Variants of a nanobody against a ParE-like toxin domain

The starting design is a 122-residue nanobody modelled against a ParE-like toxin domain from a bacterial type II toxin-antitoxin system.

Target: MTKVTHVTQTPSFKKAVKKLHKNQKSDLDKAVKELIKNPLLGEPKKGDLAFMRVYKFKMIKQLTLLGYCYEDDAVVLELLTFGSHENFYRDAKKLL

Starting design: QVQLQESGGGLVQPGGSLRLSCAASGFTIIDAWMYWVRQAPGEGREWVSVINWDGNEMIYADSVKGRFTIARDNVKNTLYLLMDSLKSDDTAVYYCAARVYTPGEFTLKYHWGQGTQVTVSS

Folding the sequences together gives this model.
């Protein structure tokens, strides 16, 4: 049984979502629902990005990275940012 | 507005069967984890069963395994609890509950129904 009961979003995530078309939001919905079901699916990062996990999925045929925080004993999933590979890591480092 | 309406409760003899229904409105059940929870007289609430929004993972409390079946009908947007081999200690108010994902908003919200009484008595 999943422990996630709450989902939070950073202001950066909310702004990025507002730029999406309906089809893109639908693909993001699928990714977020998978993480709510199993928040350990994303790869934990190392170094200066060790605070986050990254989940890879397709958004309208484009490989997209979704950065999020989840601690093993928490009930909260925090959505940080998403984007294409190069844009994602540039944007994720701004969260430092 | 999200609403959950239970029905199908009643009086039944031990060993009998009932089917509870929970009609959902204001969301589609494929966007929710759907639950049955019961509360016996003088007791706290007891988790009974859950079905995930994919419909492929169903989990039961040990007290009801092998006797109860959770199911859903996506067309009718309705959750069911099929109860077989009922015992007197299954007597309770049965609540439908939902942890609802909001498409396009990436959030979860929790909702309860009003409950339906199940009484198992000789």

Numbering is sequential along each chain and follows no antibody scheme. All structures and binding effects here, however plausible, are computed rather than measured.

The binder sits across the target's helices and N-terminal strand. In CDR3, Y101 lies against target D29, V32, K33 and I36, F106 against target F13, V17, L28 and D29, and L108 against target T5, V7 and I36. Binder D31 and D54 form salt bridges with target K33 and K37, respectively. Binder W53 rests on target K33 and I36, while binder W33, W47 and I59 meet the target's N terminus.

1. Basically, G104P in CDR3 pushes predicted binding sharply downward. The glycine backbone hydrogen-bonds to target D29, whereas the mutant has no reliable pose. Proline lacks an amide hydrogen and restricts the backbone, either of which could upset this part of the loop. G104 stays.

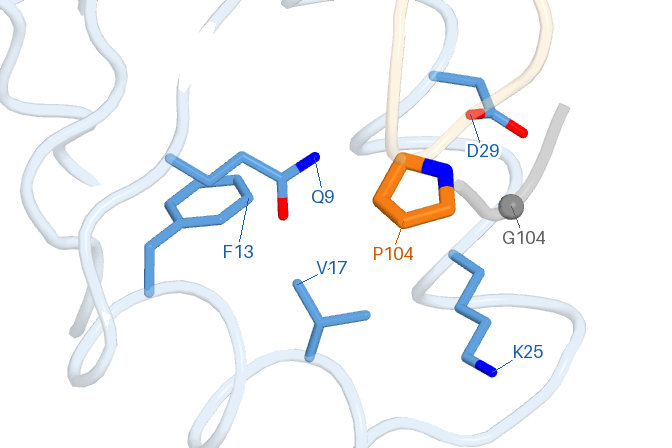
G104P overlaid on the earlier pose near target Q9, K25 and D29, with the old side chain gray, the new one orange and target residues blue. Dashes in these pictures mark polar contacts in a single prediction; the description keeps to bonds found in a majority of the models.

2. With Y101Q in CDR3, modelled association with the target seems to deteriorate greatly. Tyrosine hydrogen-bonds to target D29 and covers V32, K33 and I36 on the same helix. The mutant cannot be placed with confidence, perhaps because glutamine offers a polar tip without the broad ring. Y101 stays.

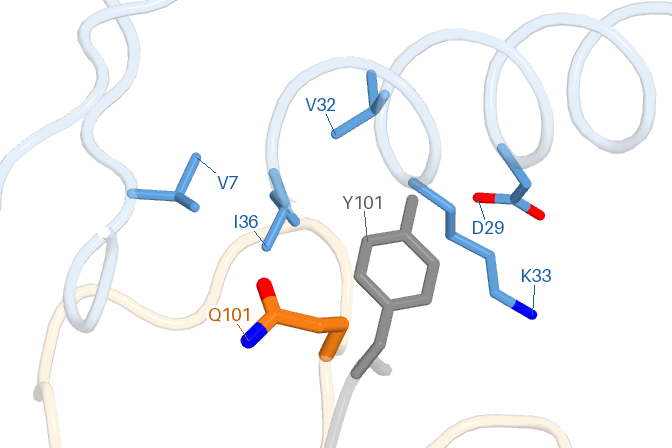
Y101Q overlaid on the earlier pose, with target D29, V32, K33 and I36.

3. In the presence of D31N in CDR1, predicted binding appears enhanced. The salt bridge to target K33 becomes a neutral hydrogen bond, and binder Y110 gains contact with target T5. A charge seems unnecessary here, though the contacts do not establish why the amide does better. This mutant becomes the best design so far.

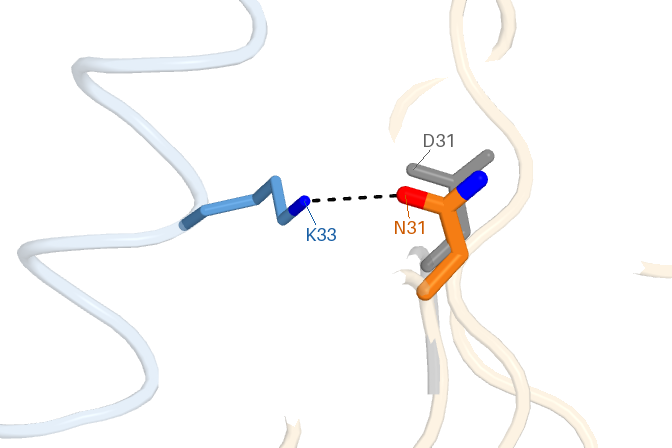
D31N beside target K33.

4. In the W53M mutant, computed recognition of the target is poorer. The CDR2 tryptophan spans target K33, I36 and K37, while methionine holds no stable contact, although binder L108 picks up target H6. A flat ring probably covers the isoleucine and the lysines' hydrocarbon stems better than a thin chain does. W53 stays.

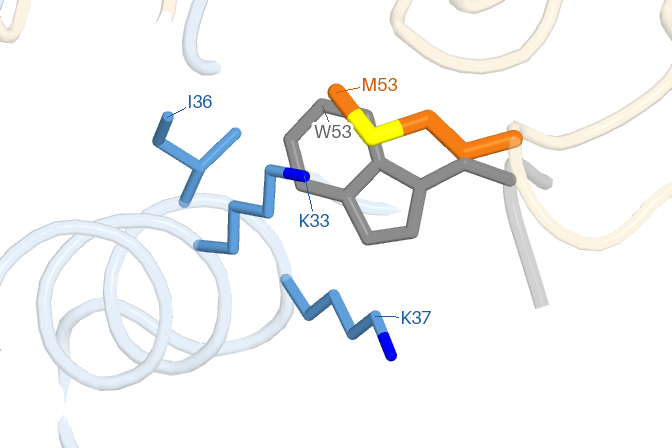
W53M with target K33, I36 and K37.

5. Basically, L108R in CDR3 drives predicted binding far downward. In the best design so far, leucine nestles among target V4, T5, V7 and I36. Arginine yields no dependable pose, and its length and charge likely suit this largely nonpolar patch poorly. The edit is dropped.

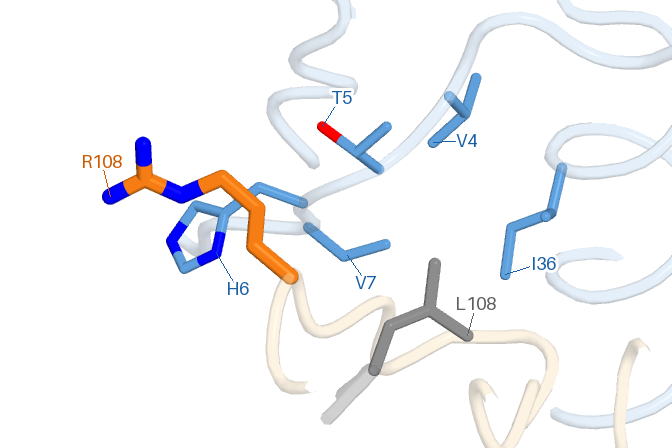
L108R overlaid on the earlier pose, with target V4, T5, V7 and I36.

6. With Y101A and P103K in CDR3, modelled association seems to deteriorate severely, and no convincing pose remains. Alanine removes the ring and the hydroxyl that engage the target helix, while the replaced proline only grazes target D29. Losing tyrosine is a plausible cause, given Y101Q, but the two effects are not separated. Neither edit is kept.

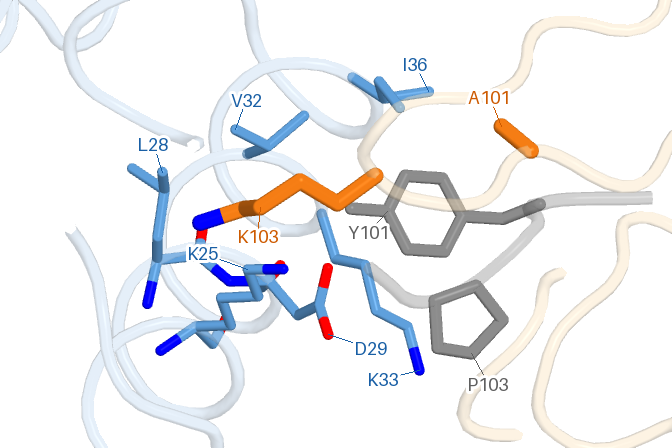
Y101A and P103K overlaid on the earlier pose, with target K25, D29, V32 and I36.

7. In the presence of W33H in CDR1, predicted binding appears diminished. Tryptophan contacts target T2 and K37, and with histidine the placement is uncertain. The smaller, more polar ring may fill this space less well. The edit is dropped.

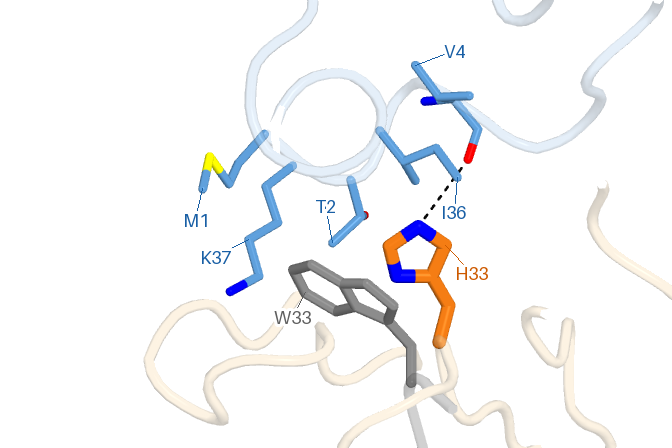
W33H with target M1, T2 and K37.

8. In the mutant carrying V50M and L108W, computed recognition is much poorer. V50 in CDR2 touches target M1, and L108 fits between the target's strand and helix. No trustworthy pose emerges after both are enlarged. Crowding is a reasonable guess, at either site or both, and neither edit is kept.

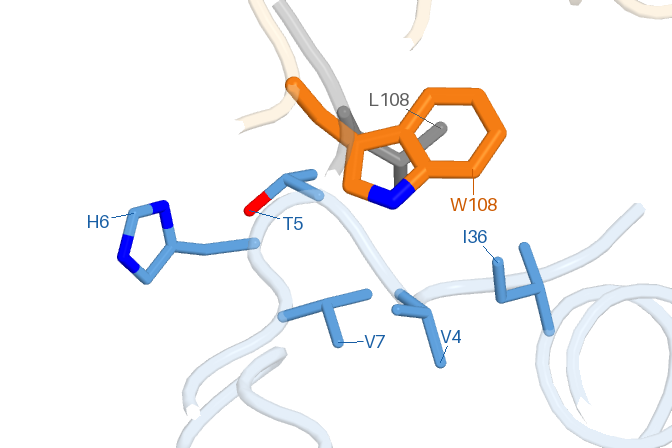
L108W overlaid on the earlier pose, with target V4, T5, V7 and I36.

9. Basically, G104K sends predicted binding steeply downward. Lysine might seem a natural partner for target D29, which the glycine backbone engages, yet the mutant finds no reliable pose. Together with G104P, this suggests that the loop needs glycine's small size or backbone freedom. G104 stays.

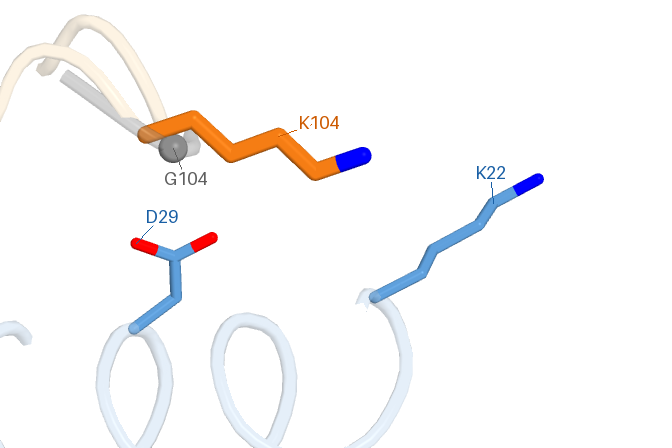
G104K with target K22 and D29.

10. With I30T in CDR1, modelled association seems to hold. The isoleucine backbone hydrogen-bonds to target K33, whereas threonine only brushes that residue. Neither the bond nor the side chain appears to matter much. The best design so far keeps I30.

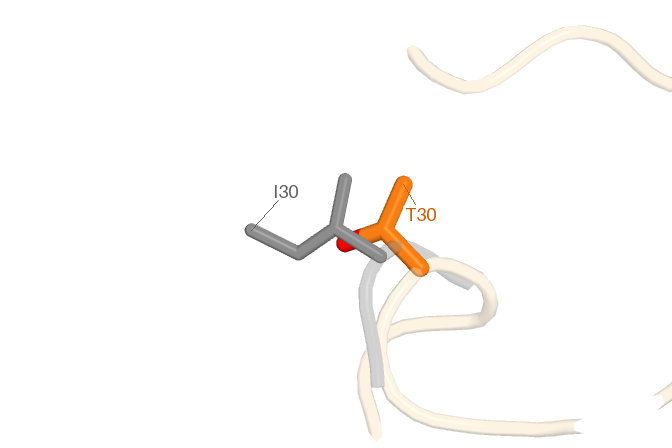
I30T, with no target residue close enough to be drawn.

11. In the presence of W33Y and E105Q, predicted binding appears enhanced. Y33 keeps the contacts with target T2 and K37, and Q105 in CDR3 keeps the backbone hydrogen bond to target Q9. These unchanged contacts do not explain the gain, and neither edit can take sole credit. Both join D31N in the best design so far.

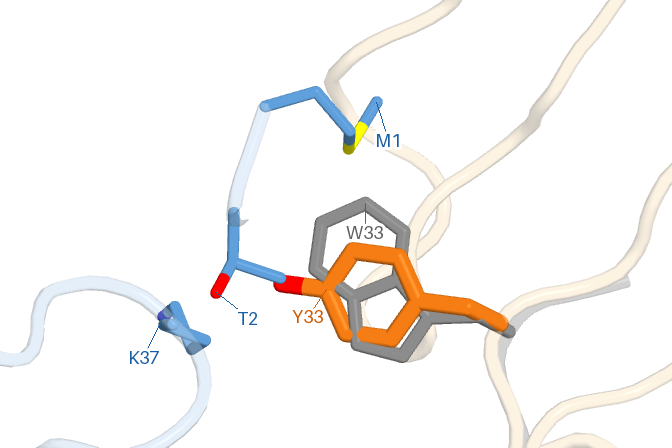
W33Y with target M1, T2 and K37.

12. In the R99L mutant, computed recognition is much better. This CDR3 arginine hydrogen-bonds to the backbone of target V4 and leans on T5, and leucine keeps only the T5 contact. Binder W47 also gains contact with target M1 as binder I59 loses it. A compact nonpolar side chain may avoid the cost of partly burying a charge against a lysine-rich target. R99L is carried forward.

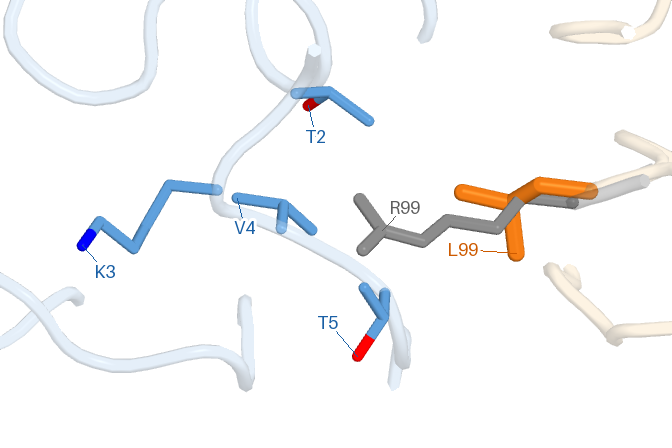
R99L with target T2, K3, V4 and T5.

13. Basically, Y101K pushes predicted binding far downward. Lysine could in principle pair with target D29, but the mutant has no dependable pose. As with glutamine, a flexible polar chain seems a poor substitute for a ring lying over target V32, K33 and I36. Y101 stays.

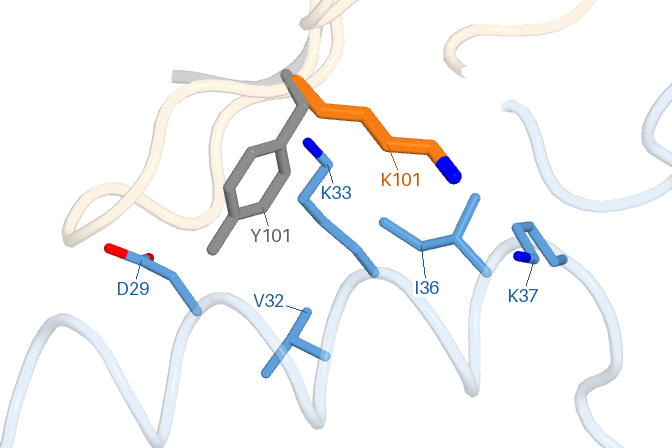
Y101K overlaid on the earlier pose, with target D29, V32, K33 and I36.

14. With F106N, modelled association seems to deteriorate drastically. Phenylalanine sits against target F13, V17, L28 and D29, while the asparagine mutant cannot be placed reliably. A small amide presumably cannot replace the ring on this mostly hydrophobic surface. F106 stays.

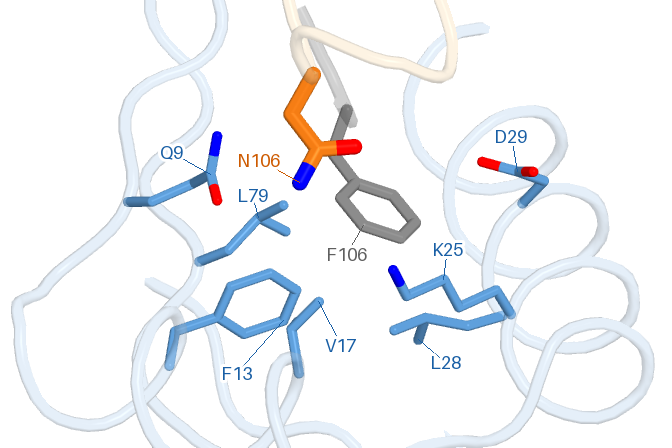
F106N overlaid on the earlier pose, with target F13, V17, L28 and D29.

15. In the presence of T107S in CDR3, predicted binding appears essentially unaffected. Threonine only skims target Q9, and serine makes no lasting contact, so the lost methyl group probably contributes little. The best design so far keeps T107.

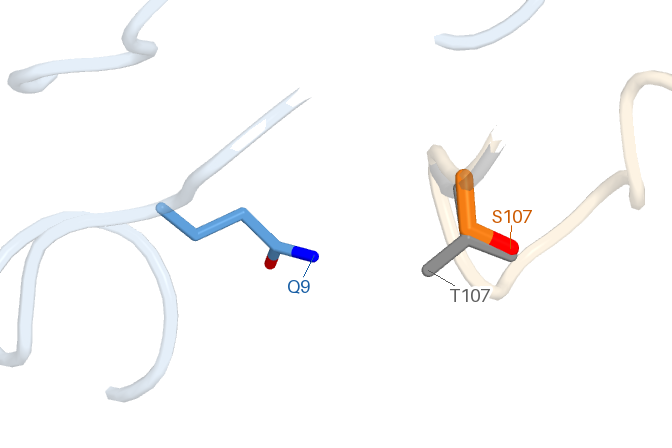
T107S beside target Q9.

16. In the mutant carrying Y101F and Y110S, computed recognition is far poorer, with no credible pose. Phenylalanine retains the ring but lacks the hydroxyl for bonding to target D29, and serine removes the CDR3 ring that rests on target T5. Either loss could matter, so this does not prove the hydroxyl essential. Both tyrosines stay.

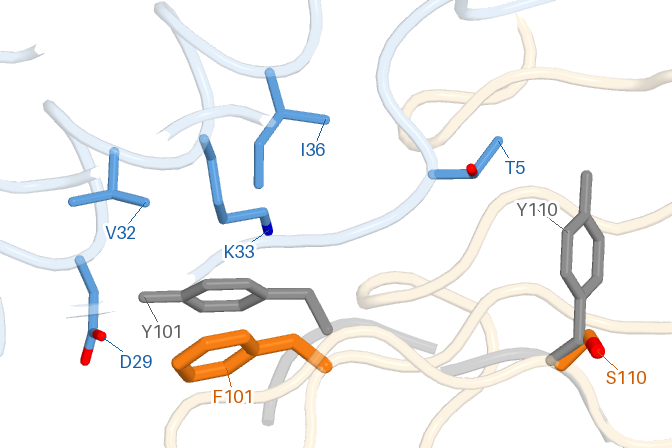
Y101F and Y110S overlaid on the earlier pose, with target T5, D29, V32 and I36.

17. Basically, W53M together with F106Y pushes predicted binding downward. M53 touches target K33 but gives up I36 and K37. Y106 keeps the phenylalanine's contacts and adds target Q9 and V32, while binder Y35 loses target M1. W53M alone is already unfavorable in an earlier background, and the tyrosine's wider reach does not rescue it. Neither edit is kept.

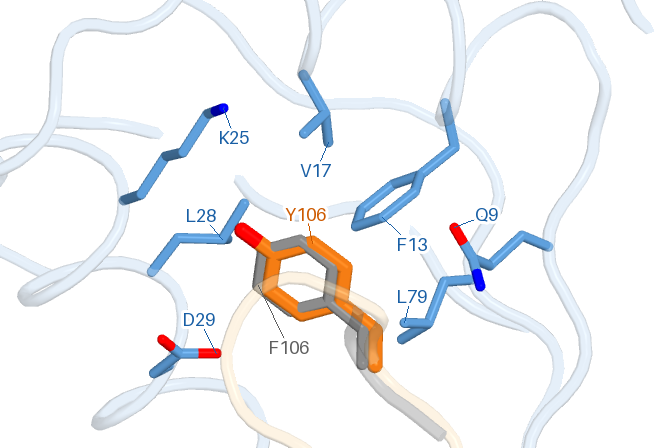
F106Y with target Q9, F13, V17, L28 and D29.

18. With Y101W and F106Y, modelled association seems to deteriorate greatly. W101 preserves the tyrosine's contacts, including a hydrogen bond to target D29, but Y106 trades target F13 and D29 for Q9, V32 and L79. Binder G104 loses its bond to target D29, and binder D54 comes near the like-charged target E34. The two larger side chains may jointly displace the loop. Both edits are dropped.

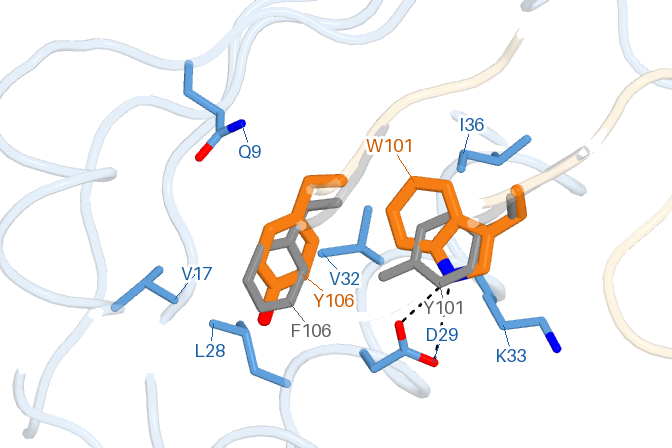
Y101W and F106Y with target Q9, V17, L28, D29, V32 and I36.

19. In the presence of L108S, predicted binding appears strongly diminished. Serine touches target V7 and hydrogen-bonds to its backbone, but no longer reaches target V4, T5 or I36. Elsewhere, binder F106 gains target K25 and binder Y35 loses target M1. The new bond apparently cannot repay the lost nonpolar packing. L108 stays.

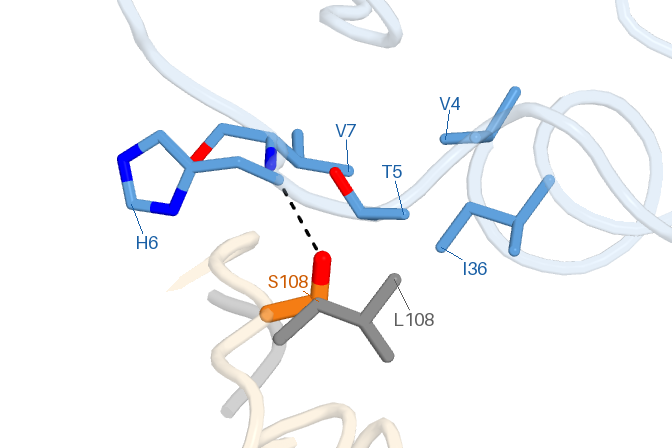
L108S with target V4, T5, V7 and I36.

The best design overall is mutant 12, carrying D31N, W33Y, R99L and E105Q. Its interface is confidently modelled, and it is predicted to bind far better than the starting design.

Final design: QVQLQESGGGLVQPGGSLRLSCAASGFTIINAYMYWVRQAPGEGREWVSVINWDGNEMIYADSVKGRFTIARDNVKNTLYLLMDSLKSDDTAVYYCAALVYTPGQFTLKYHWGQGTQVTVSS

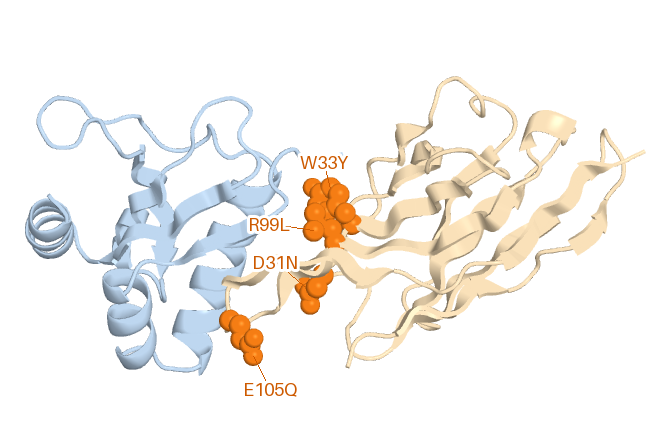
The final complex, with the target pale blue, the binder pale orange and the side chains that differ from the start as orange spheres.

Against this target, the predictions favor an interface carried by CDR3: tyrosine at 101 to cover the helix and bond to target D29, phenylalanine at 106 against target F13, V17 and L28, and leucine at 108 against target V4, V7 and I36. They also favor glycine at 104, and leucine over arginine at 99, beside target T5. Around this core, they prefer tryptophan at binder position 53, asparagine at 31, and the combination of tyrosine at 33 with glutamine at 105. Binder positions 30 and 107 tolerate the modest edits tried.

The predictions argue against replacing G104, swapping the rings at 53, 101 or 106 for flexible or small polar chains, and putting a charged or small polar residue at 108. Extra bulk at 101, 106 or 108 also fares poorly, though it is tested only in paired edits. Overall, well-fitted nonpolar and aromatic contacts appear to count for more here than added charges or hydrogen bonds.